Q: The target is fructose-6-phosphate aldolase from Bacteroidota, possibly a single domain of it: MYILKIKGNGKIPDHFQIRDEGFTLIAYFKSGNHATALKKCNLTDYETEFVHLISKIPYNEIIPLNFKK

The starting nanobody, numbered sequentially along its chain, is: QVQLQESGGGLVQPGGSLRLSCAASGFTLSDYQMSWVRQAPGEGREWVSSITGDDGRSYYDDSVKGRFTIARDNVKNTLYLLMDSLKSDDTAVYYCTTLYFDEYSGDPYAVWGQGTQVTVSS

Predicted starting complex, target first:
Amino acid sequence: MYILKIKGNGKIPDHFQIRDEGFTLIAYFKSGNHATALKKCNLTDYETEFVHLISKIPYNEIIPLNFKK
Amino acid sequence: QVQLQESGGGLVQPGGSLRLSCAASGFTLSDYQMSWVRQAPGEGREWVSSITGDDGRSYYDDSVKGRFTIARDNVKNTLYLLMDSLKSDDTAVYYCTTLYFDEYSGDPYAVWGQGTQVTVSS
């Protein structure tokens, strides 16, 4: 599973992507709206780990996650 | 409207090279993070490489680092995957993909090409 923290531009908002091992999009959310997206993809149990992670990761990098699949 | 189309696949011997192309239409490719993903027969898809929008930083799965290069040509609006030192394990259908944002839509959506076959066989 991967997380991407995307720096926006004039056409694309600042946002996060969560992707599975096959790079299928599991969740998309704008900065500050993670709780709703985590509910939609059944990842609410990882919210605490997720909040700590997103404050630390650099923009635009493809970061592997240790979360359960 | 918004489309990706891969080409350049083929049959090569181990140690050979190929360049895959992904022509984008309906949007400016350099505004988006673009990715290559592959799928071997009977297996799940796996991420291969990505290039970031705007600044063009490149990222690779460990299995292809040092052998594959992702690049783009903003004039031709085309993404490339340059594959060197090919191995039989690289045999797969290769897809390019992005997450497209329409300025009028509520949610973005994934765009995928149809794929191009790469076969590495002695």

A: Every structure and outcome here comes from a prediction model, with no binding measurements behind it.

Q: The first candidate makes Q33Y and G106Y in the binder. Gln33 in CDR1 only grazes the target's Leu4, Ile6, Asn60 and Ile62, while Gly106 in CDR3 has no lasting contact. What happens?

A: It scores above the start, so both changes are kept. Tyr33 rests against target Leu4, Ile6 and Asn60 and hydrogen-bonds to the Asn60 backbone. Binder Thr97 also gains contact with target Phe23. Tyr106 finds no regular partner, so the likelier explanation is that Tyr33 covers a hydrophobic patch and anchors its polar edge, though neither change is tested alone.

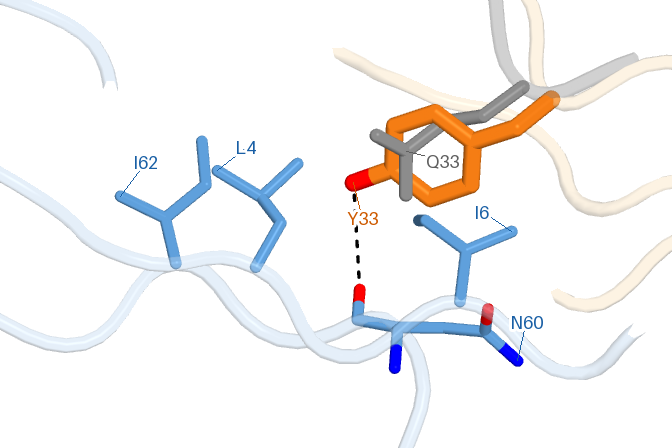
Q33Y is shown with target Leu4, Ile6, Asn60 and Ile62, the old side chain in gray, the new in orange and the target residues in blue. Here and below, any dashes link polar atoms that lie close in one sampled model; the description keeps to bonds found in a majority of the models.

Q: What about adding Y59L and P108R? The binder's Tyr59 in CDR2 lies against target Asn60 and Glu61, and Pro108 in CDR3 against target Tyr28.

A: Predicted affinity decreases sharply from the best design so far, and the binder cannot be placed reliably. Losing a broad aromatic face may hurt, as may putting a long, charged chain where compact proline meets a ring.

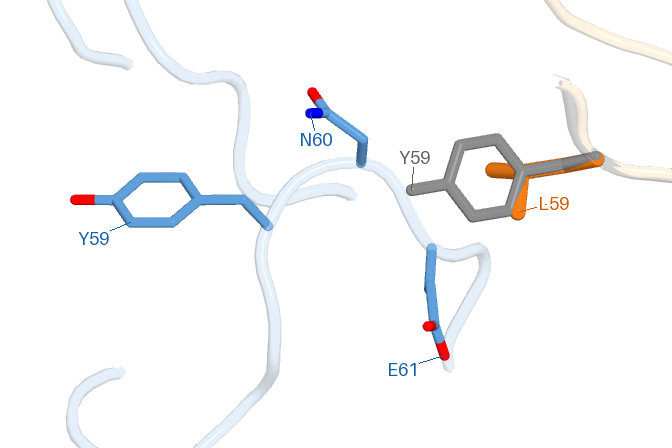
Binder Y59L is overlaid on the earlier pose, beside the target's Tyr59, Asn60 and Glu61.

Q: How do Y33F and T52V fare? Tyr33 covers target Leu4 and Ile6 and bonds to Asn60, which Thr52 in CDR2 also touches.

A: They score far below the best design so far. Phe33 keeps the packing and adds target Ile62, and Val52 still touches Asn60. Binder Tyr59 now bonds to the Asn60 backbone in place of Tyr33, but binder Asp54 loses its bond to target Asn9, and Thr97 leaves target Phe23. Each change removes a hydroxyl, suggesting that packing alone is insufficient around Asn60.

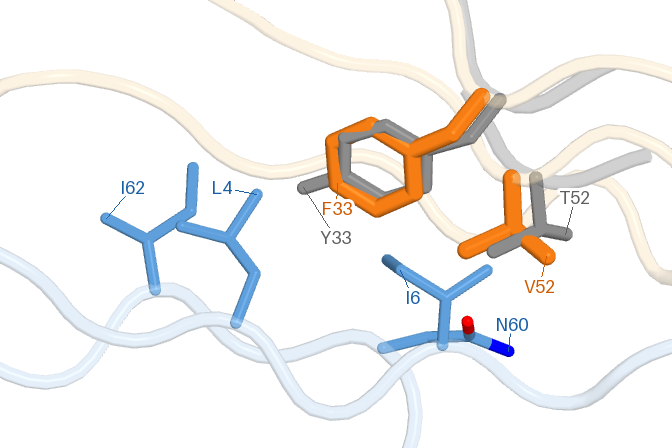
Y33F and T52V appear with target Leu4, Ile6, Asn60 and Ile62.

Q: Asp31 in CDR1 makes a backbone hydrogen bond with target Asn9, and binder Tyr59 meets target Asn60 and Glu61. What do D31L and Y59H do?

A: The pair is computed to be highly unfavorable. No trustworthy complex emerges to explain why, but removing an acid near target Lys11 or shrinking the ring at 59 could contribute.

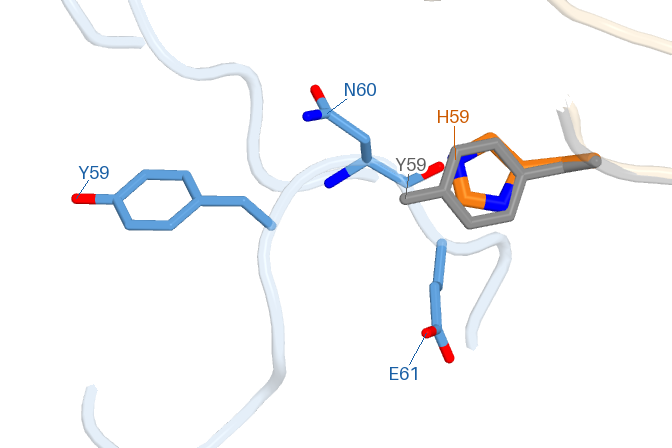
Binder Y59H is set onto the earlier pose near the target's Tyr59, Asn60 and Glu61.

Q: And Y33F with T52H? Both existing residues touch target Asn60, and Tyr33 also reaches Leu4 and Ile6.

A: This candidate underperforms badly in silico, leaving its position on the target uncertain. Phenylalanine again lacks the bonding hydroxyl, and histidine may be too bulky at 52.

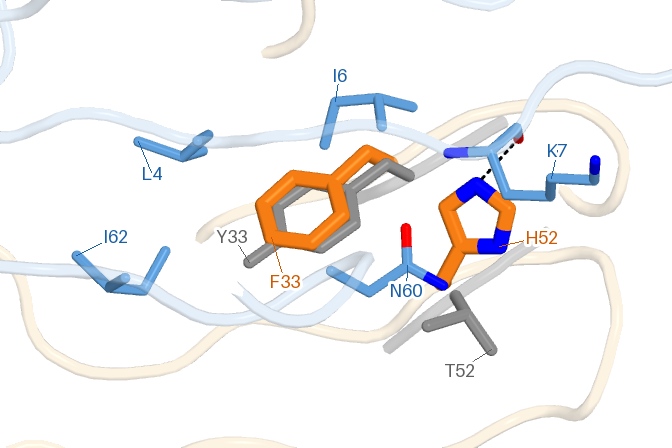
Y33F and T52H are drawn with target Leu4, Ile6, Lys7, Asn60 and Ile62.

Q: D31K and P108Y replace the residues that meet target Asn9 and Tyr28, respectively. What is predicted?

A: A large decrease in predicted affinity, with no clear binding mode. Lysine may repel the target's Lys11, while tyrosine gives up proline's restraint on the CDR3 backbone.

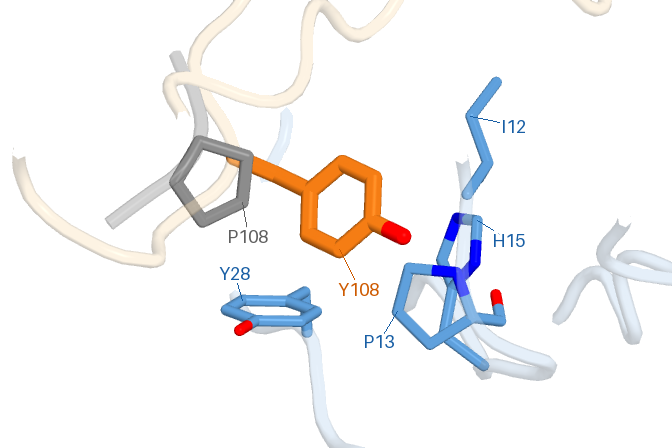
P108Y is superimposed on the earlier pose, with target Ile12, Pro13, His15 and Tyr28.

Q: What about Y33R and F101D? Tyr33 sits on target Leu4, Ile6 and Asn60, and Phe101 in CDR3 nestles among target Ile12, Pro13, His15 and Tyr28.

A: They score far below the best design so far, without a convincing docked structure. Both put a charge where a ring covers largely nonpolar surface, and burying those charges is probably costly.

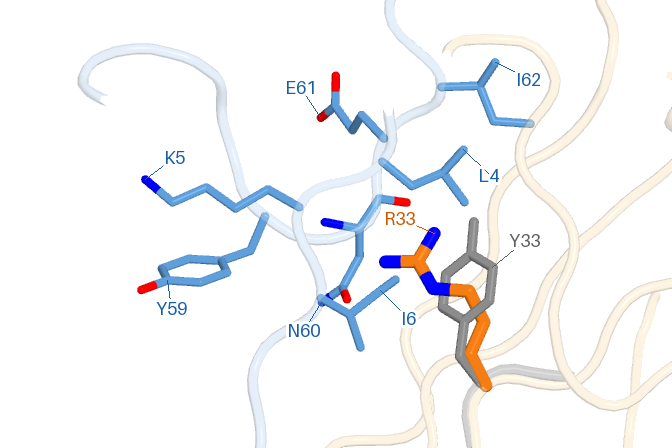
Y33R is overlaid on the earlier pose, near target Leu4, Ile6, Asn60 and Ile62.

Q: Thr52 touches target Asn60, and Pro108 target Tyr28. How does T52F with P108Y compare?

A: It is computed to be strongly unfavorable, and the complex is unresolved. Either large ring could crowd a site that accommodates a small residue.

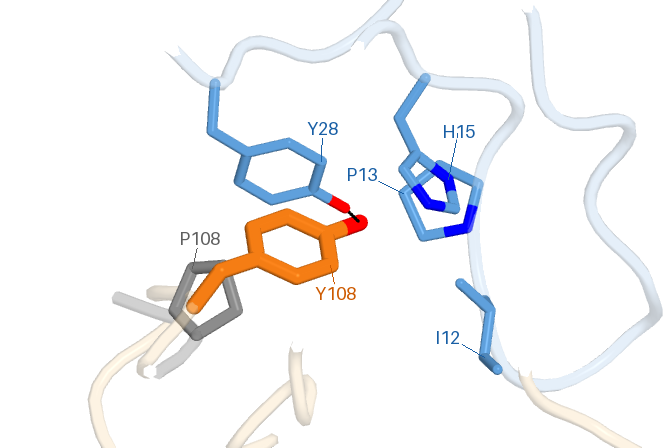
P108Y appears with target Ile12, Pro13, His15 and Tyr28.

Q: What of Y32L and L99W? Tyr32 in CDR1 leans on target Ile12, and Leu99 in CDR3 on target Gln17, Leu25 and Tyr28.

A: Predicted affinity decreases steeply, and the new contacts cannot be read with confidence. Tryptophan may overfill the space at 99, and leucine at 32 may cover Ile12 less well.

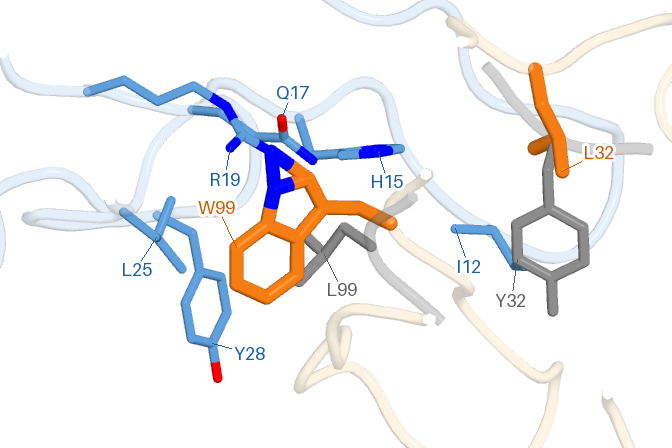
L99W and Y32L are shown among target Ile12, Gln17, Leu25 and Tyr28.

Q: Leu99 and Pro108 both contact target Tyr28. What happens with L99F and P108Y?

A: The candidate underperforms by a wide margin in silico and settles into no dependable orientation. An aromatic target residue does not necessarily welcome more rings, perhaps because binder Phe101 already lies against it.

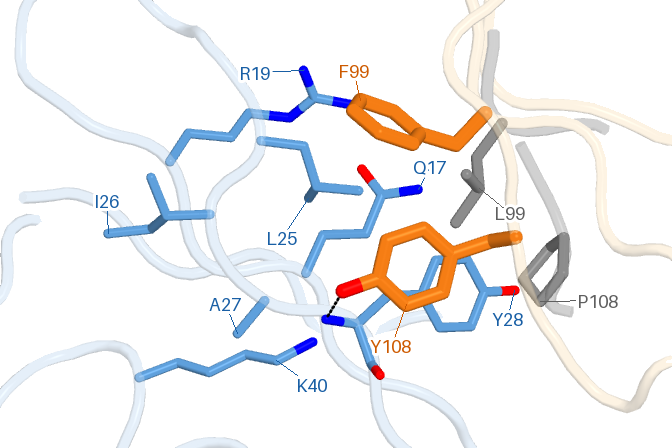
L99F and P108Y are drawn with target Gln17, Arg19, Leu25 and Tyr28.

Q: And Y33Q with F101S? Tyr33 occupies the target's Leu4 and Ile6 patch, and Phe101 the patch around Ile12 and Pro13.

A: Together they are computed to be very unfavorable, with no reliable placement. Smaller polar side chains would presumably leave both patches poorly covered.

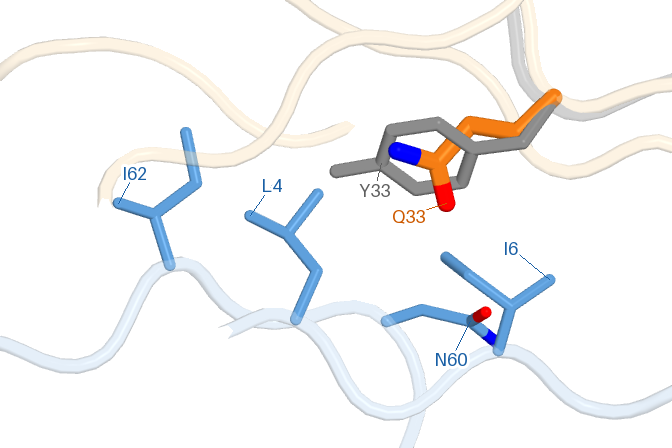
Y33Q is set onto the earlier pose beside target Leu4, Ile6, Asn60 and Ile62.

Q: How about Y33G and Y104S? Tyr33 contacts target Leu4, Ile6 and Asn60, whereas Tyr104 in CDR3 has no consistent partner.

A: This scores far below the best design so far, and how it would dock is unclear. Removing the side chain at 33 is the likelier cause, although Tyr104 could help shape its loop.

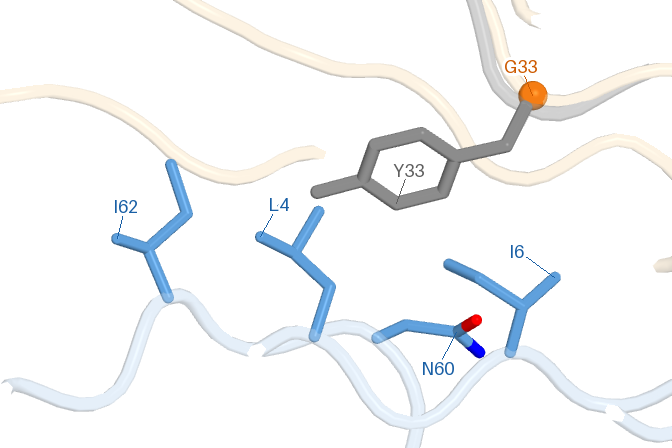
Y33G is overlaid on the earlier pose, with target Leu4, Ile6, Asn60 and Ile62.

Q: Phe101 meets target Ile12, Pro13, His15 and Tyr28, while Tyr106 makes no sustained contact. What do F101S and Y106M give?

A: Predicted affinity decreases greatly, and no arrangement is well supported. Serine cannot cover the surface that phenylalanine does, which plausibly explains the loss, though Y106M may share in it.

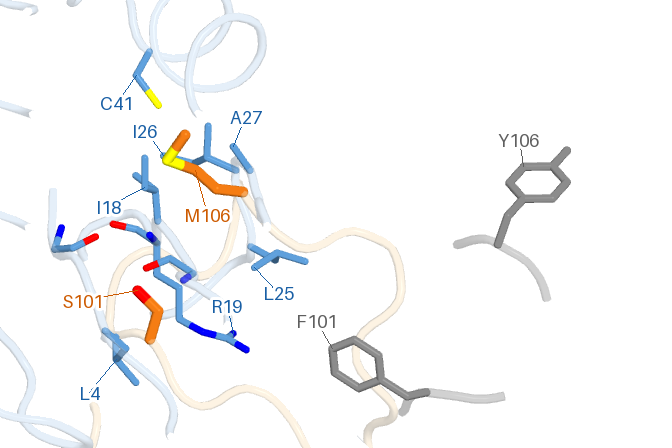
F101S and Y106M are superimposed on the earlier pose, with target residues including Gln17, Arg19 and Leu25.

Q: What about D31P and L99Y? Asp31 bonds to target Asn9, and Leu99 fits against target Gln17, Leu25 and Tyr28.

A: They underperform severely in silico, yielding no credible complex. Proline may distort the CDR1 backbone, and tyrosine may be too large at 99, like the other rings tried there.

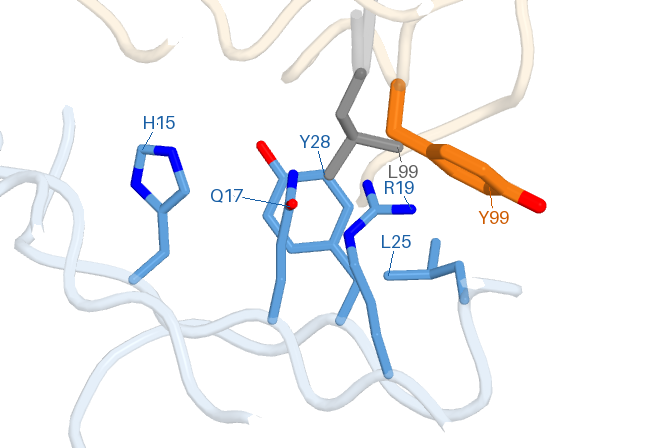
L99Y appears with target His15, Gln17, Arg19, Leu25 and Tyr28.

Q: Thr52 touches target Asn60, while Ala110 in CDR3 has no lasting contact. How do T52S and A110D fare?

A: Predicted affinity increases, and both changes join Q33Y and G106Y in the best design so far. Asp110 forms a salt bridge with target Arg19, and Ser52 keeps the Asn60 contact. Binder Asp54 trades its hydrogen bond to target Asn9 for one to Asn60 and settles against Lys7. The charge pair is a plausible source of the gain, but the smaller serine may also let CDR2 sit better.

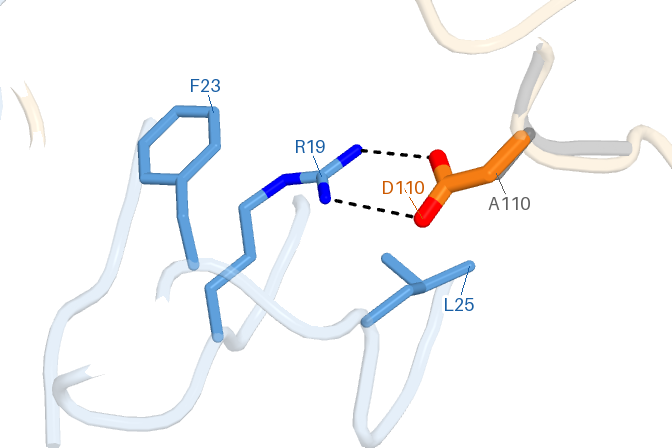
A110D is shown with target Arg19, Phe23 and Leu25.

Q: From that design, what do Y32W and Y33L do? Tyr32 touches target Ile12, and Tyr33 target Leu4, Ile6 and Asn60.

A: The candidate scores far below it. Trp32 still meets Ile12, but Leu33 only rests on Asn60, losing Leu4, Ile6 and the backbone bond. Binder Asp54 also loses target Lys7 and Asn60. Leucine seems to lack both the reach and the polar tip needed at 33.

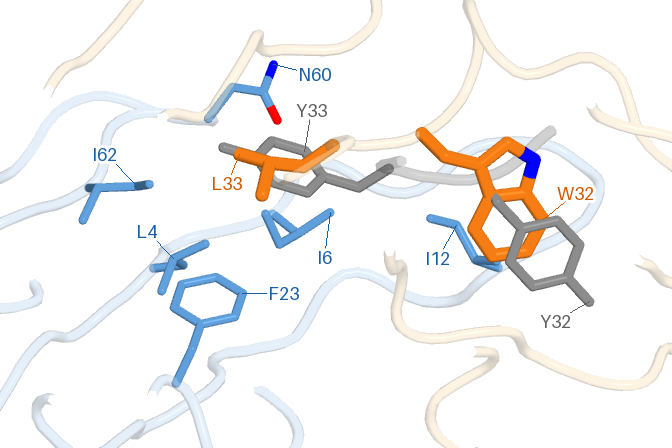
Y33L and Y32W are drawn with target Leu4, Ile6, Ile12 and Asn60.

Q: And Y59D with P108L? Binder Tyr59 lies along target Asn60 and Glu61, and Pro108 against target Tyr28.

A: The pair is computed to be unfavorable, though less so than the earlier losses. Asp59 merely brushes Glu61, possibly because the acids repel, while Leu108 contacts target His15 and Tyr28. Binder Arg57 gains bonds to the backbone of target Tyr59 and Asn60, and binder Phe101 swaps target His15 for Lys11. However, Asp31 and Tyr33 lose their hydrogen bonds to the target, which may outweigh the additions.

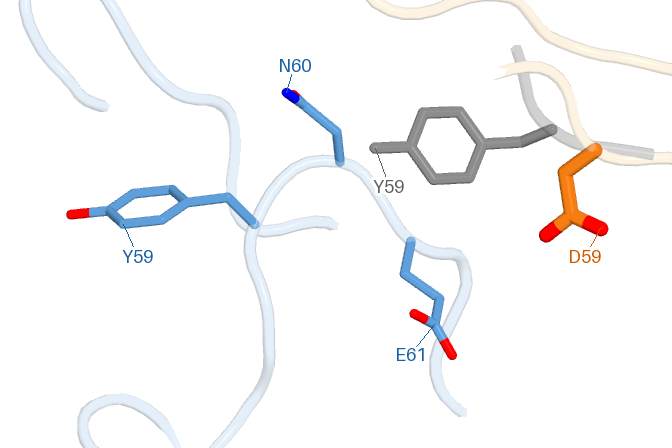
Binder Y59D appears beside the target's Tyr59, Asn60 and Glu61.

Q: Leu99 now touches target Gln17 and Tyr28, and Asp110 pairs with target Arg19. What about L99H and D110H?

A: They underperform heavily in silico, with the binder's placement in doubt. Histidine cannot supply the negative charge for Arg19, and its polar ring probably suits position 99 poorly.

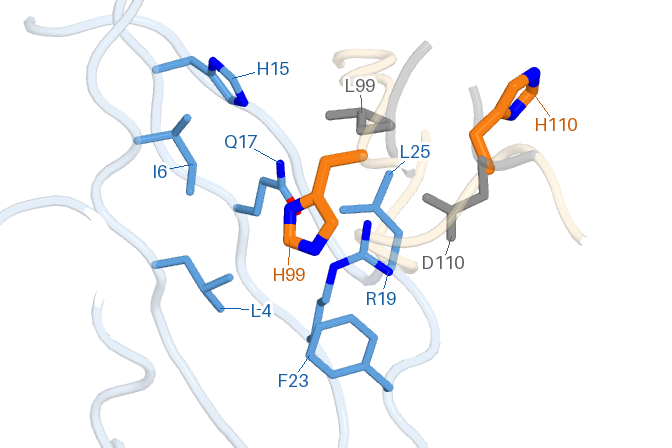
L99H and D110H are overlaid on the earlier pose, near target Gln17, Arg19, Phe23 and Leu25.

Q: How does F101L with D110S compare? Phe101 contacts target Ile12, Pro13, His15 and Tyr28, and Asp110 bridges to target Arg19.

A: Predicted affinity decreases sharply, and no dependable structure results. Serine cannot form the salt bridge, and leucine may be a poor substitute for a flat ring, but the two effects cannot be separated.

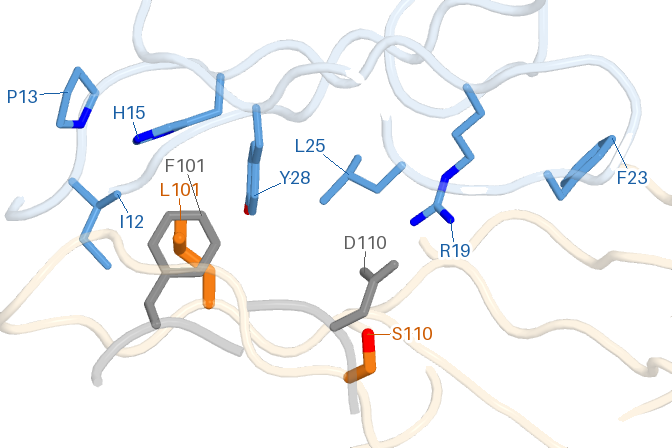
F101L and D110S are shown with target Ile12, Pro13, His15, Arg19 and Tyr28.

Q: Which design ranks highest overall?

A: The one carrying Q33Y, T52S, G106Y and A110D. It scores far above the start, and its interface is predicted with moderate confidence. Its sequence is: QVQLQESGGGLVQPGGSLRLSCAASGFTLSDYYMSWVRQAPGEGREWVSSISGDDGRSYYDDSVKGRFTIARDNVKNTLYLLMDSLKSDDTAVYYCTTLYFDEYSYDPYDVWGQGTQVTVSS

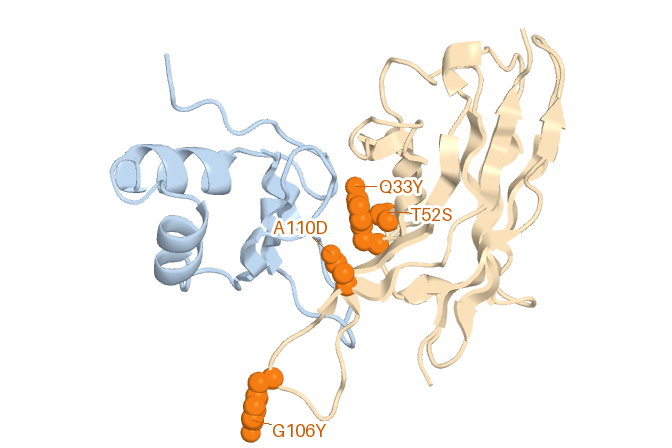
The whole complex shows the target in pale blue and the binder in pale orange, with side chains that differ from the start as orange spheres.

Q: What does this target want from a binder?

A: Because the changes come in pairs, each preference is an inference. The predictions favor two aromatic anchors: tyrosine at 33, covering target Leu4 and Ile6 while bonding to the Asn60 backbone, and phenylalanine at 101, against target Ile12, Pro13, His15 and Tyr28. They also favor acids at 31 and 110, facing target Lys11 and Arg19, and a small hydroxyl-bearing residue at 52 with tyrosine at 59, both beside target Asn60.

Leucine at 99 and proline at 108 appear to suit the space around target Tyr28. The binder's Ser35, Val37, Trp47, Thr97 and Trp112 surround target Phe23, although no candidate varies them.

The predictions disfavor candidates that shrink or charge either anchor, put rings at 52 or 99, replace Pro108 with something bulkier, remove the acids, or strip the hydroxyls near target Asn60.